Fitting a minibinder to a mycobacterial DUF732 protein

A surface that mixes carboxylates, hydroxyls, exposed backbone and hydrophobic side chains poses a problem of balance. A binder must cover the nonpolar groups while supplying partners for the polar groups that it takes out of water. The target here, a DUF732 domain-containing protein from Mycobacteriaceae, presents such a surface to a minibinder of 93 residues. All structures and outcomes below are computational predictions, and none comes from an assay.

The target sequence, which may be one domain of the protein: MITHLNRLLATCGLASIGLIAAAPAQADQYDFVADLDSNGVLYSSILDVIDQGKMACRLMRSGAGVPAALNFVSRGGYSDFETGIIVADASIYMCPDTQPVVRAFLHPAGNGNTST

The starting design: PDDLDFDFDLALAPPEVLRANAPRIERKFPQYRRLRAIADEDTEEGRAYRRVRAIRRERARKRFEALGRDDLAALDRDELFERYRRRFEEAVR

Co-folded model of the target and the binder:
């Protein structure tokens, strides 16, 4: 009886892993890269740019704000335009909870605080 | 880049067309040489690249559906490339 229950839980986990591979509608790092490609961002490594986007998310979630994320990503050798796209797309695709922070940073009408 | 939509034109073209035009594509999209080199490799980066390509194909299909072009959304890659071959040839010229 206990072995059957453990097997069901393991099977559920395996099935979830297999089905997750077919769930492109969720926020994930590969949607992030796909949108970078559409915008012409010239990254040298897919894995490195994903890690850079993940760090941008950590900075924005920690309260360090969009300027800190931009400063970090710019160290990857990107143009100012590319840096902005990487941070924006990281927020859209990997950490949508940071969208209010990014939107406030980009809003021209009452939030003209651009720190850099 | 200017004349080439990386998601649309490169995703549709058959491998032999991409190989024949590689110098022109690489001039307009410099990272293409590196991406081409890893595309078939069984490495973590190769698998990431192929997953990104699959997402880009699905995004293109959904775009056609949203535009009411289910006729285009139903075409396979080769059929769709034949419909857009002239655009591709002009873009890589």
């Amino acid at each position: 009886m206990i072995t059957h229950l453990n097997r069901l839980l393991a099977t559920c986990g395996l099935a979830s892993i297999g089905l997750i591979a077919a769930a492109p509608a969720q926020a994930d790092q590969y949607d992030f890269v796909a949108d970078l490609d559409s915008n012409g961002v010239l990254y040298s490594s897919i894995l490195d740019v994903i890690d850079q986007g993940k760090m941008a998310c950590r900075l924005m979630r920690s309260g360090a704000g969009v300027p800190a994320a931009l400063n970090f990503v710019s160290r990857g050798g990107y143009s100012d335009f590319e840096t902005g796209i990487i941070v924006a797309d990281a927020s859209i695709y990997m950490c949508p909870d940071t969208q209010p922070v990014v939107r406030a940073f980009l809003h021209p009408a009452g939030n003209g605080n651009t720190s850099t | 880049p200017d004349d080439l939509d990386f998601d649309f034109d490169l995703a549709l073209a058959p491998p032999e067309v991409l190989r024949a035009n590689a110098p022109r594509i690489e001039r307009k999209f410099p990272q293409y040489r590196r991406l081409r080199a890893i595309a078939d490799e069984d490495t973590e980066e190769g698998r990431a690249y192929r997953r990104v390509r699959a997402i880009r194909r699905e995004r293109a299909r959904k775009r056609f559906e949203a535009l009411g072009r289910d006729d285009l959304a139903a075409l396979d890659r080769d059929e769709l490339f034949e419909r857009y071959r002239r655009r591709f040839e002009e873009a890589v010229r």

In the starting model, the binder's first helix lies along the target loop around Leu42. Its second helix reaches from target Ile46 and Leu47 to a helix bearing Tyr30, Asp31 and Asp37. This design is the current lead until a candidate improves on it, and only then are edits carried forward. From here on, residues belong to the binder unless assigned to the target.

The first candidate, p.Arg34Asn + p.Glu45Val + p.Arg56Tyr, is predicted to bind more weakly. In the lead, Arg34 hydrogen-bonds to the backbone of target Ser44, Glu45 to target Ser45 and the Ile46 backbone, and Arg56 forms a salt bridge with target Asp37. The candidate cannot be placed reliably, so loss of these polar pairings is only a plausible cause.

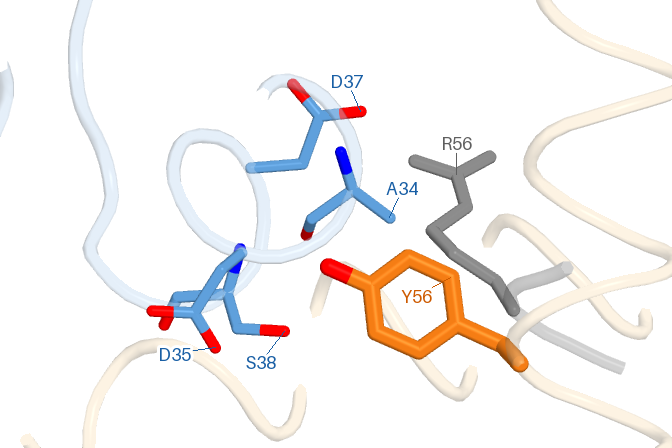
The p.Arg56Tyr edit is overlaid on the lead's pose, with the old side chain gray, the new one orange, and target Ala34, Asp35, Asp37 and Ser38 blue. The close-ups each come from a single predicted structure, whose polar contacts are dashed; the description keeps to bonds found in a majority of the models.

The edit p.Tyr49Phe is expected to hurt. Tyr49, in the second helix, rests against target Ile46. Phenylalanine keeps the ring and lacks only the hydroxyl, yet no dependable pose emerges. The contacts do not explain this result.

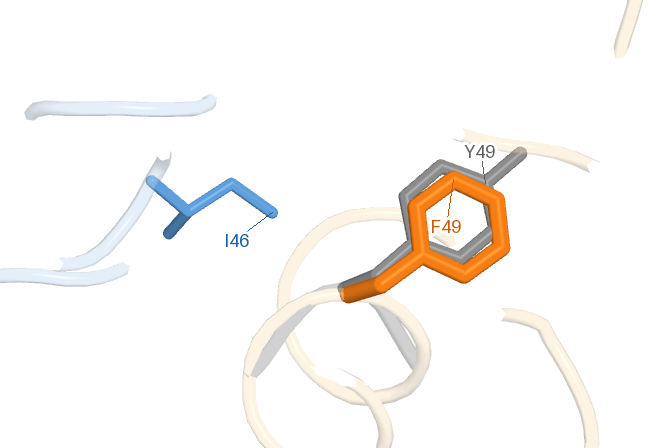
The p.Tyr49Phe edit is shown beside target Ile46.

For p.Glu44Ile + p.Glu45Phe + p.Arg56Gln, the predicted effect is negative. Glu44 originally lies against target Leu47, which might seem to invite a hydrophobic replacement. However, a phenyl ring cannot reproduce the hydrogen bonds of Glu45, and glutamine cannot form a salt bridge with target Asp37. The new placement is uncertain, and no edit can be singled out.

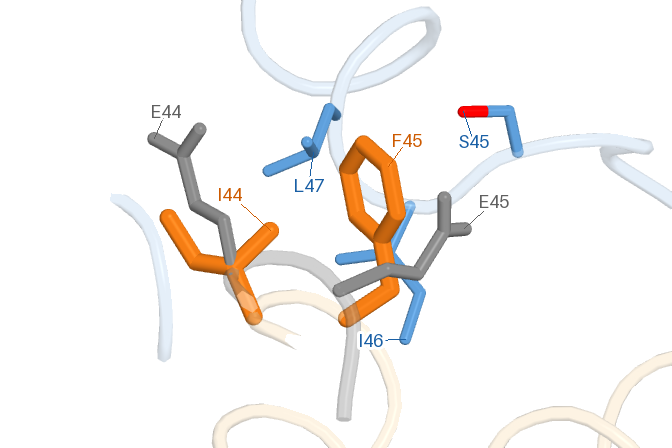
The edits p.Glu44Ile + p.Glu45Phe are overlaid on the lead's pose near target Ser45, Ile46 and Leu47.

The combination p.Phe6Ile + p.Arg34Gly + p.Arg59Gln is predicted to bind more weakly. Phe6 has no stable contact in the lead, but Arg34 meets target Ser44 and Arg59 pairs with target Asp31 and Asp35. Removing that charge, or loosening a helix with glycine, could explain why the candidate finds no clear pose.

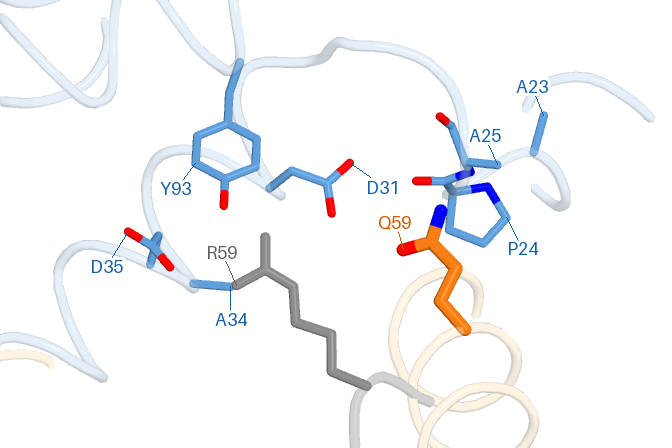
The p.Arg59Gln edit is overlaid on the lead's pose near target Asp31, Asp35 and Tyr93.

With p.Phe8Val, predicted binding is essentially unchanged. Neither side chain at this loop position makes lasting contact with the target.

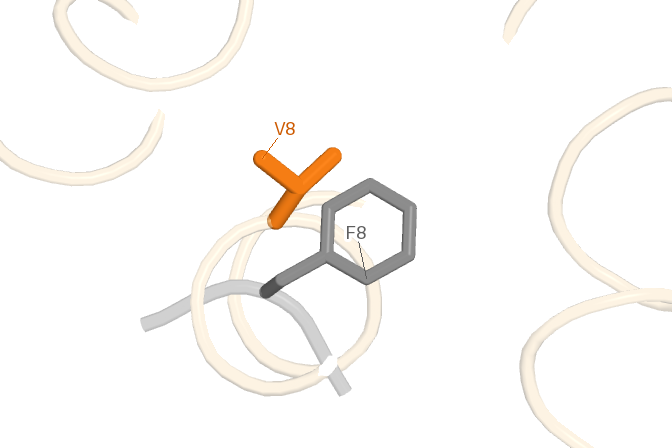
The p.Phe8Val edit has no target residue close enough to draw.

The candidate p.Pro30Ala is predicted to bind far more tightly and becomes the current lead. Alanine gives up the proline's contact with target Leu42. Elsewhere, Phe6 now settles against target Ser38 and Gly40 and forms a backbone-to-backbone hydrogen bond with that serine. Proline lacks an amide hydrogen and distorts helices, so its removal may let the first helix and the amino-terminal loop seat differently. An edit can thus act well beyond its own contacts.

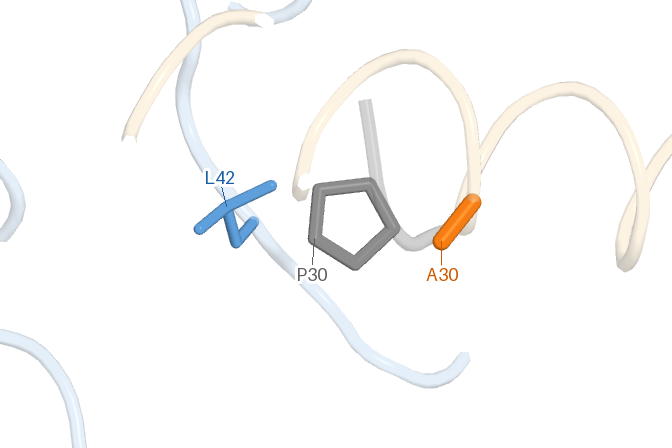
The p.Pro30Ala edit is shown with target Leu42.

On this new lead, p.Leu4Glu + p.Asp7Tyr + p.Arg27Leu is expected to make little difference. Position 4 remains peripheral, Tyr7 loses the aspartate's hydrogen bond to target Ser38, and Leu27 touches target Leu42 as arginine does. New hydrogen bonds from Arg24 and Arg59 to the target backbone may compensate.

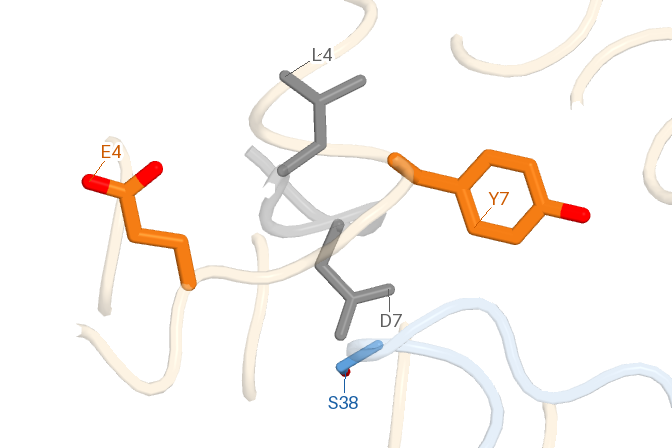
The edits p.Leu4Glu + p.Asp7Tyr are shown with target Ser38.

The predicted effect of p.Arg34His + p.Leu35Thr + p.Ala48Leu is strongly negative. Position 34 has no lasting contact in either design, while Thr35 loses the leucine's packing against target Tyr43 and Ile46. Leu48 presses on target Tyr30, Ile46, Leu47 and Ile50, but Glu45 loses its bond to the target backbone. The added bulk may displace its neighbours, although this candidate does not isolate that effect.

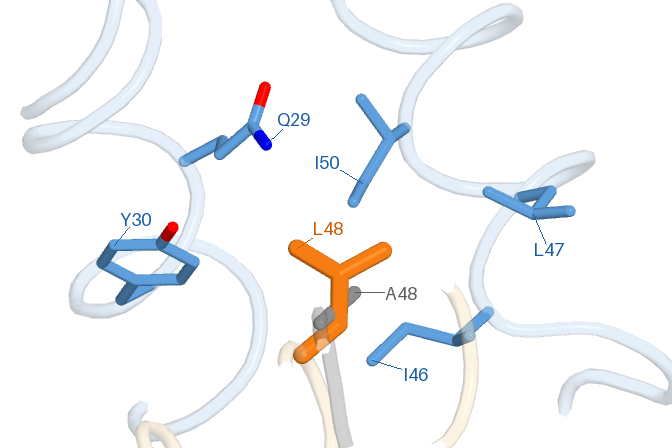
The p.Ala48Leu edit is shown among target Tyr30, Ile46, Leu47 and Ile50.

The candidate p.Leu35Ile + p.Glu45Arg + p.Arg51Tyr is predicted to bind far more weakly. It reshapes the side chains facing target Tyr43 and Tyr30 and reverses the charge beside target Ser45. Arginine cannot accept hydrogen bonds as glutamate does, which is one possible cause, but there is no trustworthy pose to inspect.

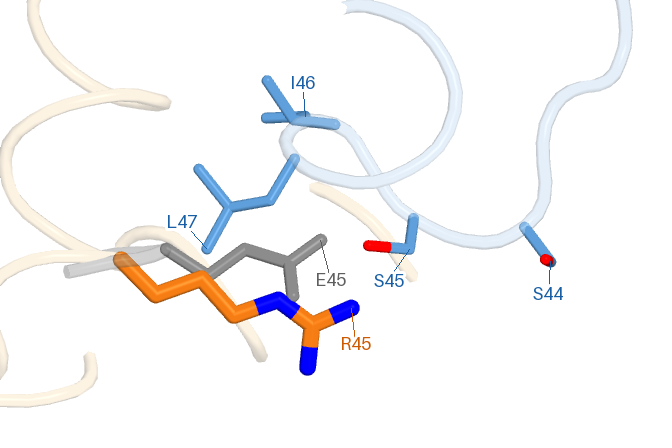
The p.Glu45Arg edit is overlaid on the lead's pose near target Ser44, Ser45, Ile46 and Leu47.

For p.Arg24Tyr + p.Tyr49Ile + p.Arg51Lys, the predicted effect is neutral. The hydrogen bond from position 24 moves from the backbone of target Asn39 to that of Gly40, while Ile49 and Lys51 retain the contacts with target Ile46 and Tyr30. Added packing on target Leu42 and Ile46 may offset loop contacts lost at target Ser38.

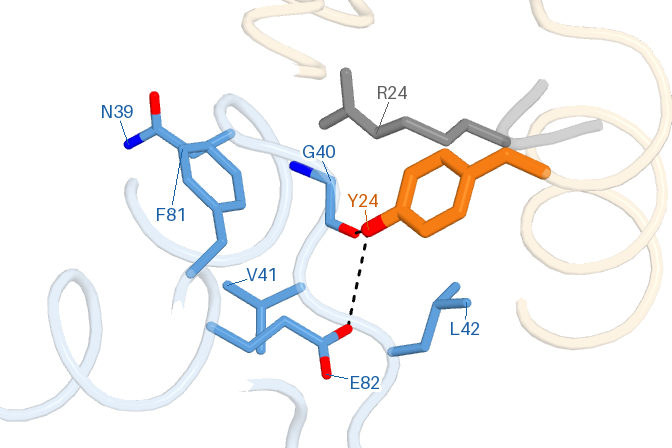
The p.Arg24Tyr edit is shown with target Asn39, Gly40 and Leu42.

Alone, p.Arg34Asn leaves predicted binding about the same. Neither residue holds on to the target here, so this lead appears not to need the arginine.

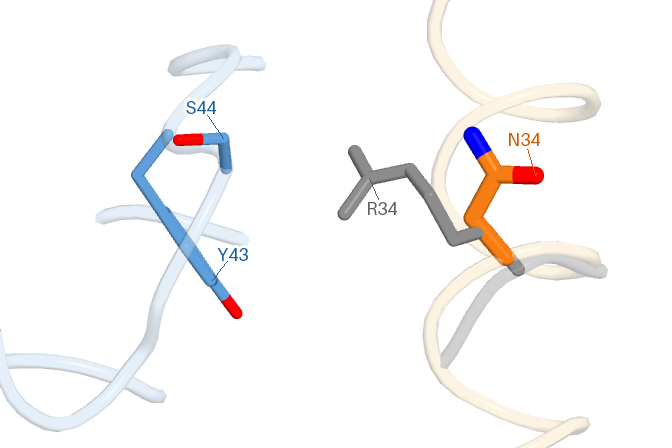
The p.Arg34Asn edit is shown with target Tyr43 and Ser44.

The combination p.Phe6Leu + p.Asp7Glu + p.Gln31Ala is expected to hurt greatly. Positions 6 and 7 let go of the region around target Ser38, and Ala31 lacks the glutamine's hydrogen bond to the backbone of target Tyr43. Unedited Lys28 also loses contacts, suggesting that this whole side of the interface loosens.

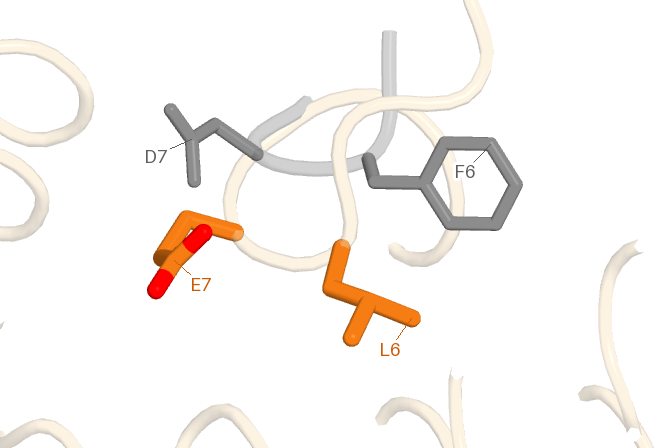
The edits p.Phe6Leu + p.Asp7Glu are shown with the old binder overlaid on the new pose and no target residue near enough to draw.

With p.Glu45Lys, the design is predicted to bind far more weakly. The glutamate hydrogen-bonds to target Ser45 and the backbone of target Ile46, and the lysine variant has no reliable placement. A carboxylate suits a hydroxyl and an exposed amide at the start of a helix, whereas lysine's ammonium group only donates hydrogen bonds. A need for an acceptor would also fit the earlier candidates carrying valine, phenylalanine or arginine here.

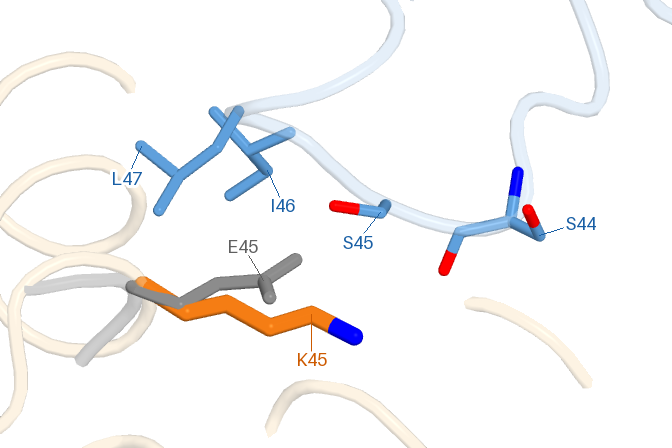
The p.Glu45Lys edit is overlaid on the lead's pose near target Ser44, Ser45, Ile46 and Leu47.

The predicted effect of p.Asp2Pro + p.Asp7Asn + p.Glu44Asp is positive, and this candidate becomes the current lead. Pro2 grazes target Asn39, Asp44 only brushes target Leu47, and Asn7 stays against target Ser38 without the former hydrogen bond. Asp5 now bonds to that serine, and Arg34 meets target Ser44. A less acidic loop may suit this acidic site, but the credit belongs to the edits jointly.

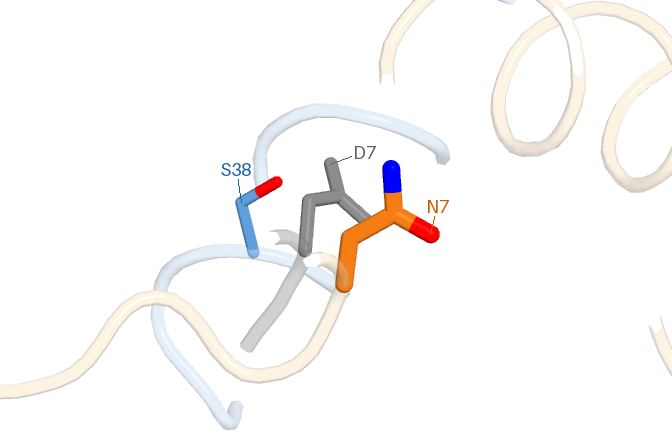
The p.Asp7Asn edit is shown beside target Ser38.

Little change is expected from p.Leu4Phe + p.Phe8Val + p.Val92Thr. Position 4 still skims target Ser38, and positions 8 and 92 remain outside the interface. Asp5 loses its packing on that serine at no evident cost.

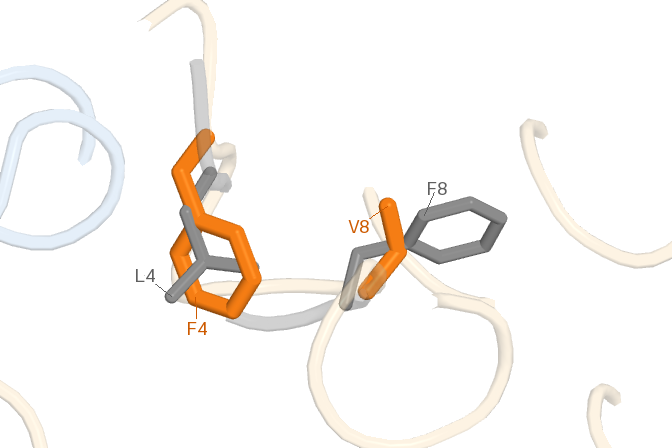
The edits p.Leu4Phe + p.Phe8Val have no target residue close enough to draw.

The candidate p.Asp5Glu + p.Ala48Leu + p.Arg51Asn is predicted to bind far more weakly. Leu48 again broadens its hydrophobic contacts, and Asn51 adds a hydrogen bond to target Tyr30. However, Glu5 loses the bond to target Ser38, and Phe6 loses packing nearby. Local gains can accompany a poorer overall fit, and leucine at position 48 is again a suspect.

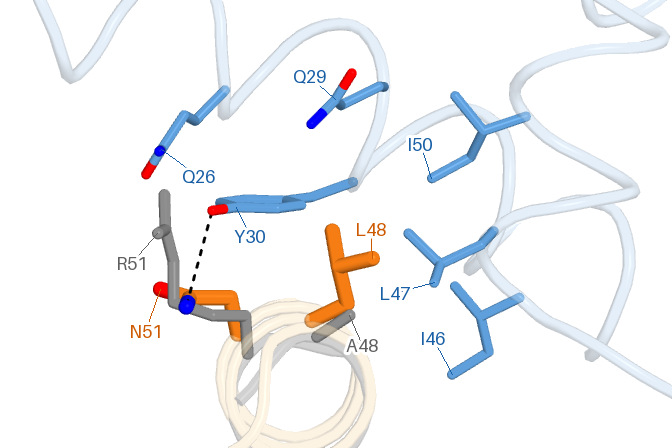
The edits p.Ala48Leu + p.Arg51Asn are shown with target Tyr30, Ile46, Leu47 and Ile50.

The edit p.Lys28Tyr has a neutral predicted effect. Tyrosine gives up a salt bridge to target Asp37 and a hydrogen bond to the backbone of target Val41. Gln31 takes over that backbone partner and Leu35 reaches target Ile46, which may make up the difference.

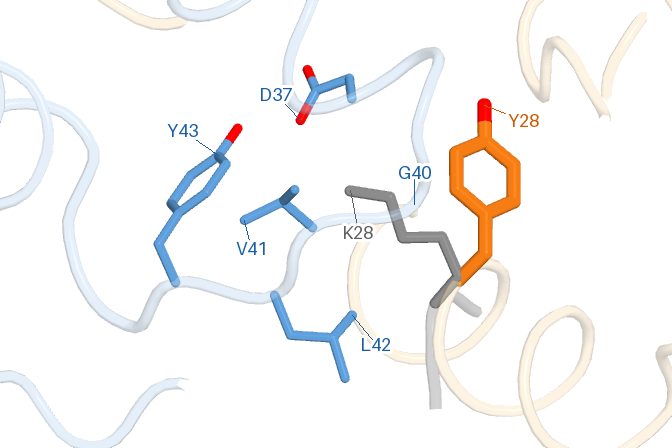
The p.Lys28Tyr edit is shown with target Asp37, Gly40, Val41 and Leu42.

Applied to the current lead, p.Tyr49Phe leaves predicted binding about level. Both rings rest on target Ile46. The same edit is expected to hurt the starting design, so its effect evidently depends on the surrounding sequence.

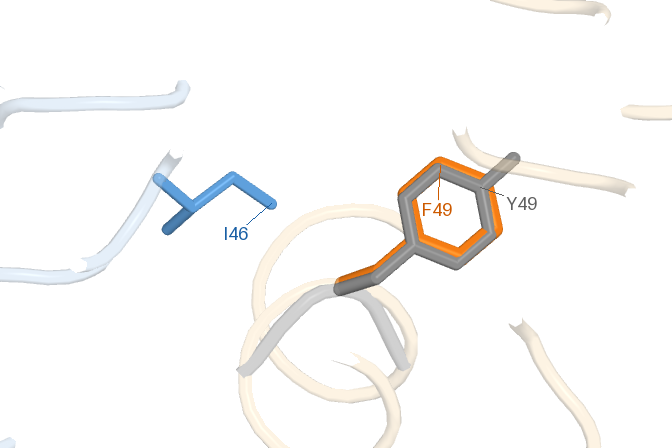
The p.Tyr49Phe edit is shown next to target Ile46.

The best design overall carries p.Asp2Pro + p.Asp7Asn + p.Pro30Ala + p.Glu44Asp. It has a confidently modelled interface and is predicted to bind far more tightly than the start.

Its sequence: PPDLDFNFDLALAPPEVLRANAPRIERKFAQYRRLRAIADEDTDEGRAYRRVRAIRRERARKRFEALGRDDLAALDRDELFERYRRRFEEAVR

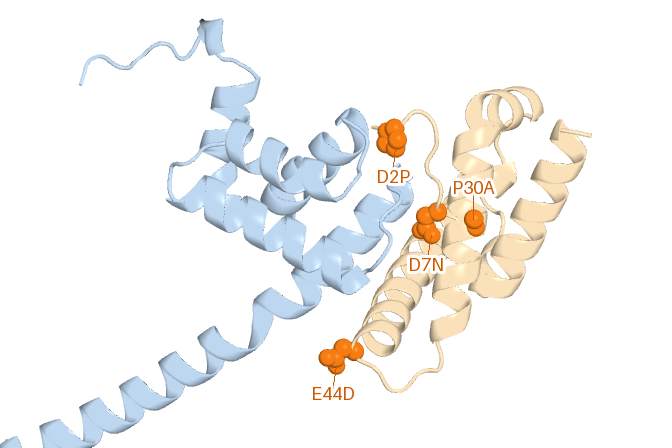
The whole final complex shows the target in pale blue and the binder in pale orange, with side chains that differ from the start as orange spheres.

Against this target, the predictions favor glutamate at position 45, facing target Ser45 and Ile46, and alanine over proline at position 30. They also favor a loop held against target Ser38, with Phe6 and a nearby aspartate, and Gln31 and Leu35 beside target Tyr43, although that evidence comes from combined edits. Hydrophobic Val52 and Ile55, never varied, cover target Tyr30 and Ala34. Arg56 and Arg59 supply positive charge for target Asp37 and Asp31, though neither is tested alone.

Once Ala30 is present, positions 24, 27, 28, 34 and 49 tolerate some substitution. The predictions argue against positive or hydrophobic side chains at position 45 and, less certainly, against enlarging Ala48 to leucine or removing the second helix's salt bridges. They favor keeping both ends of the interface seated over adding contacts at any one spot.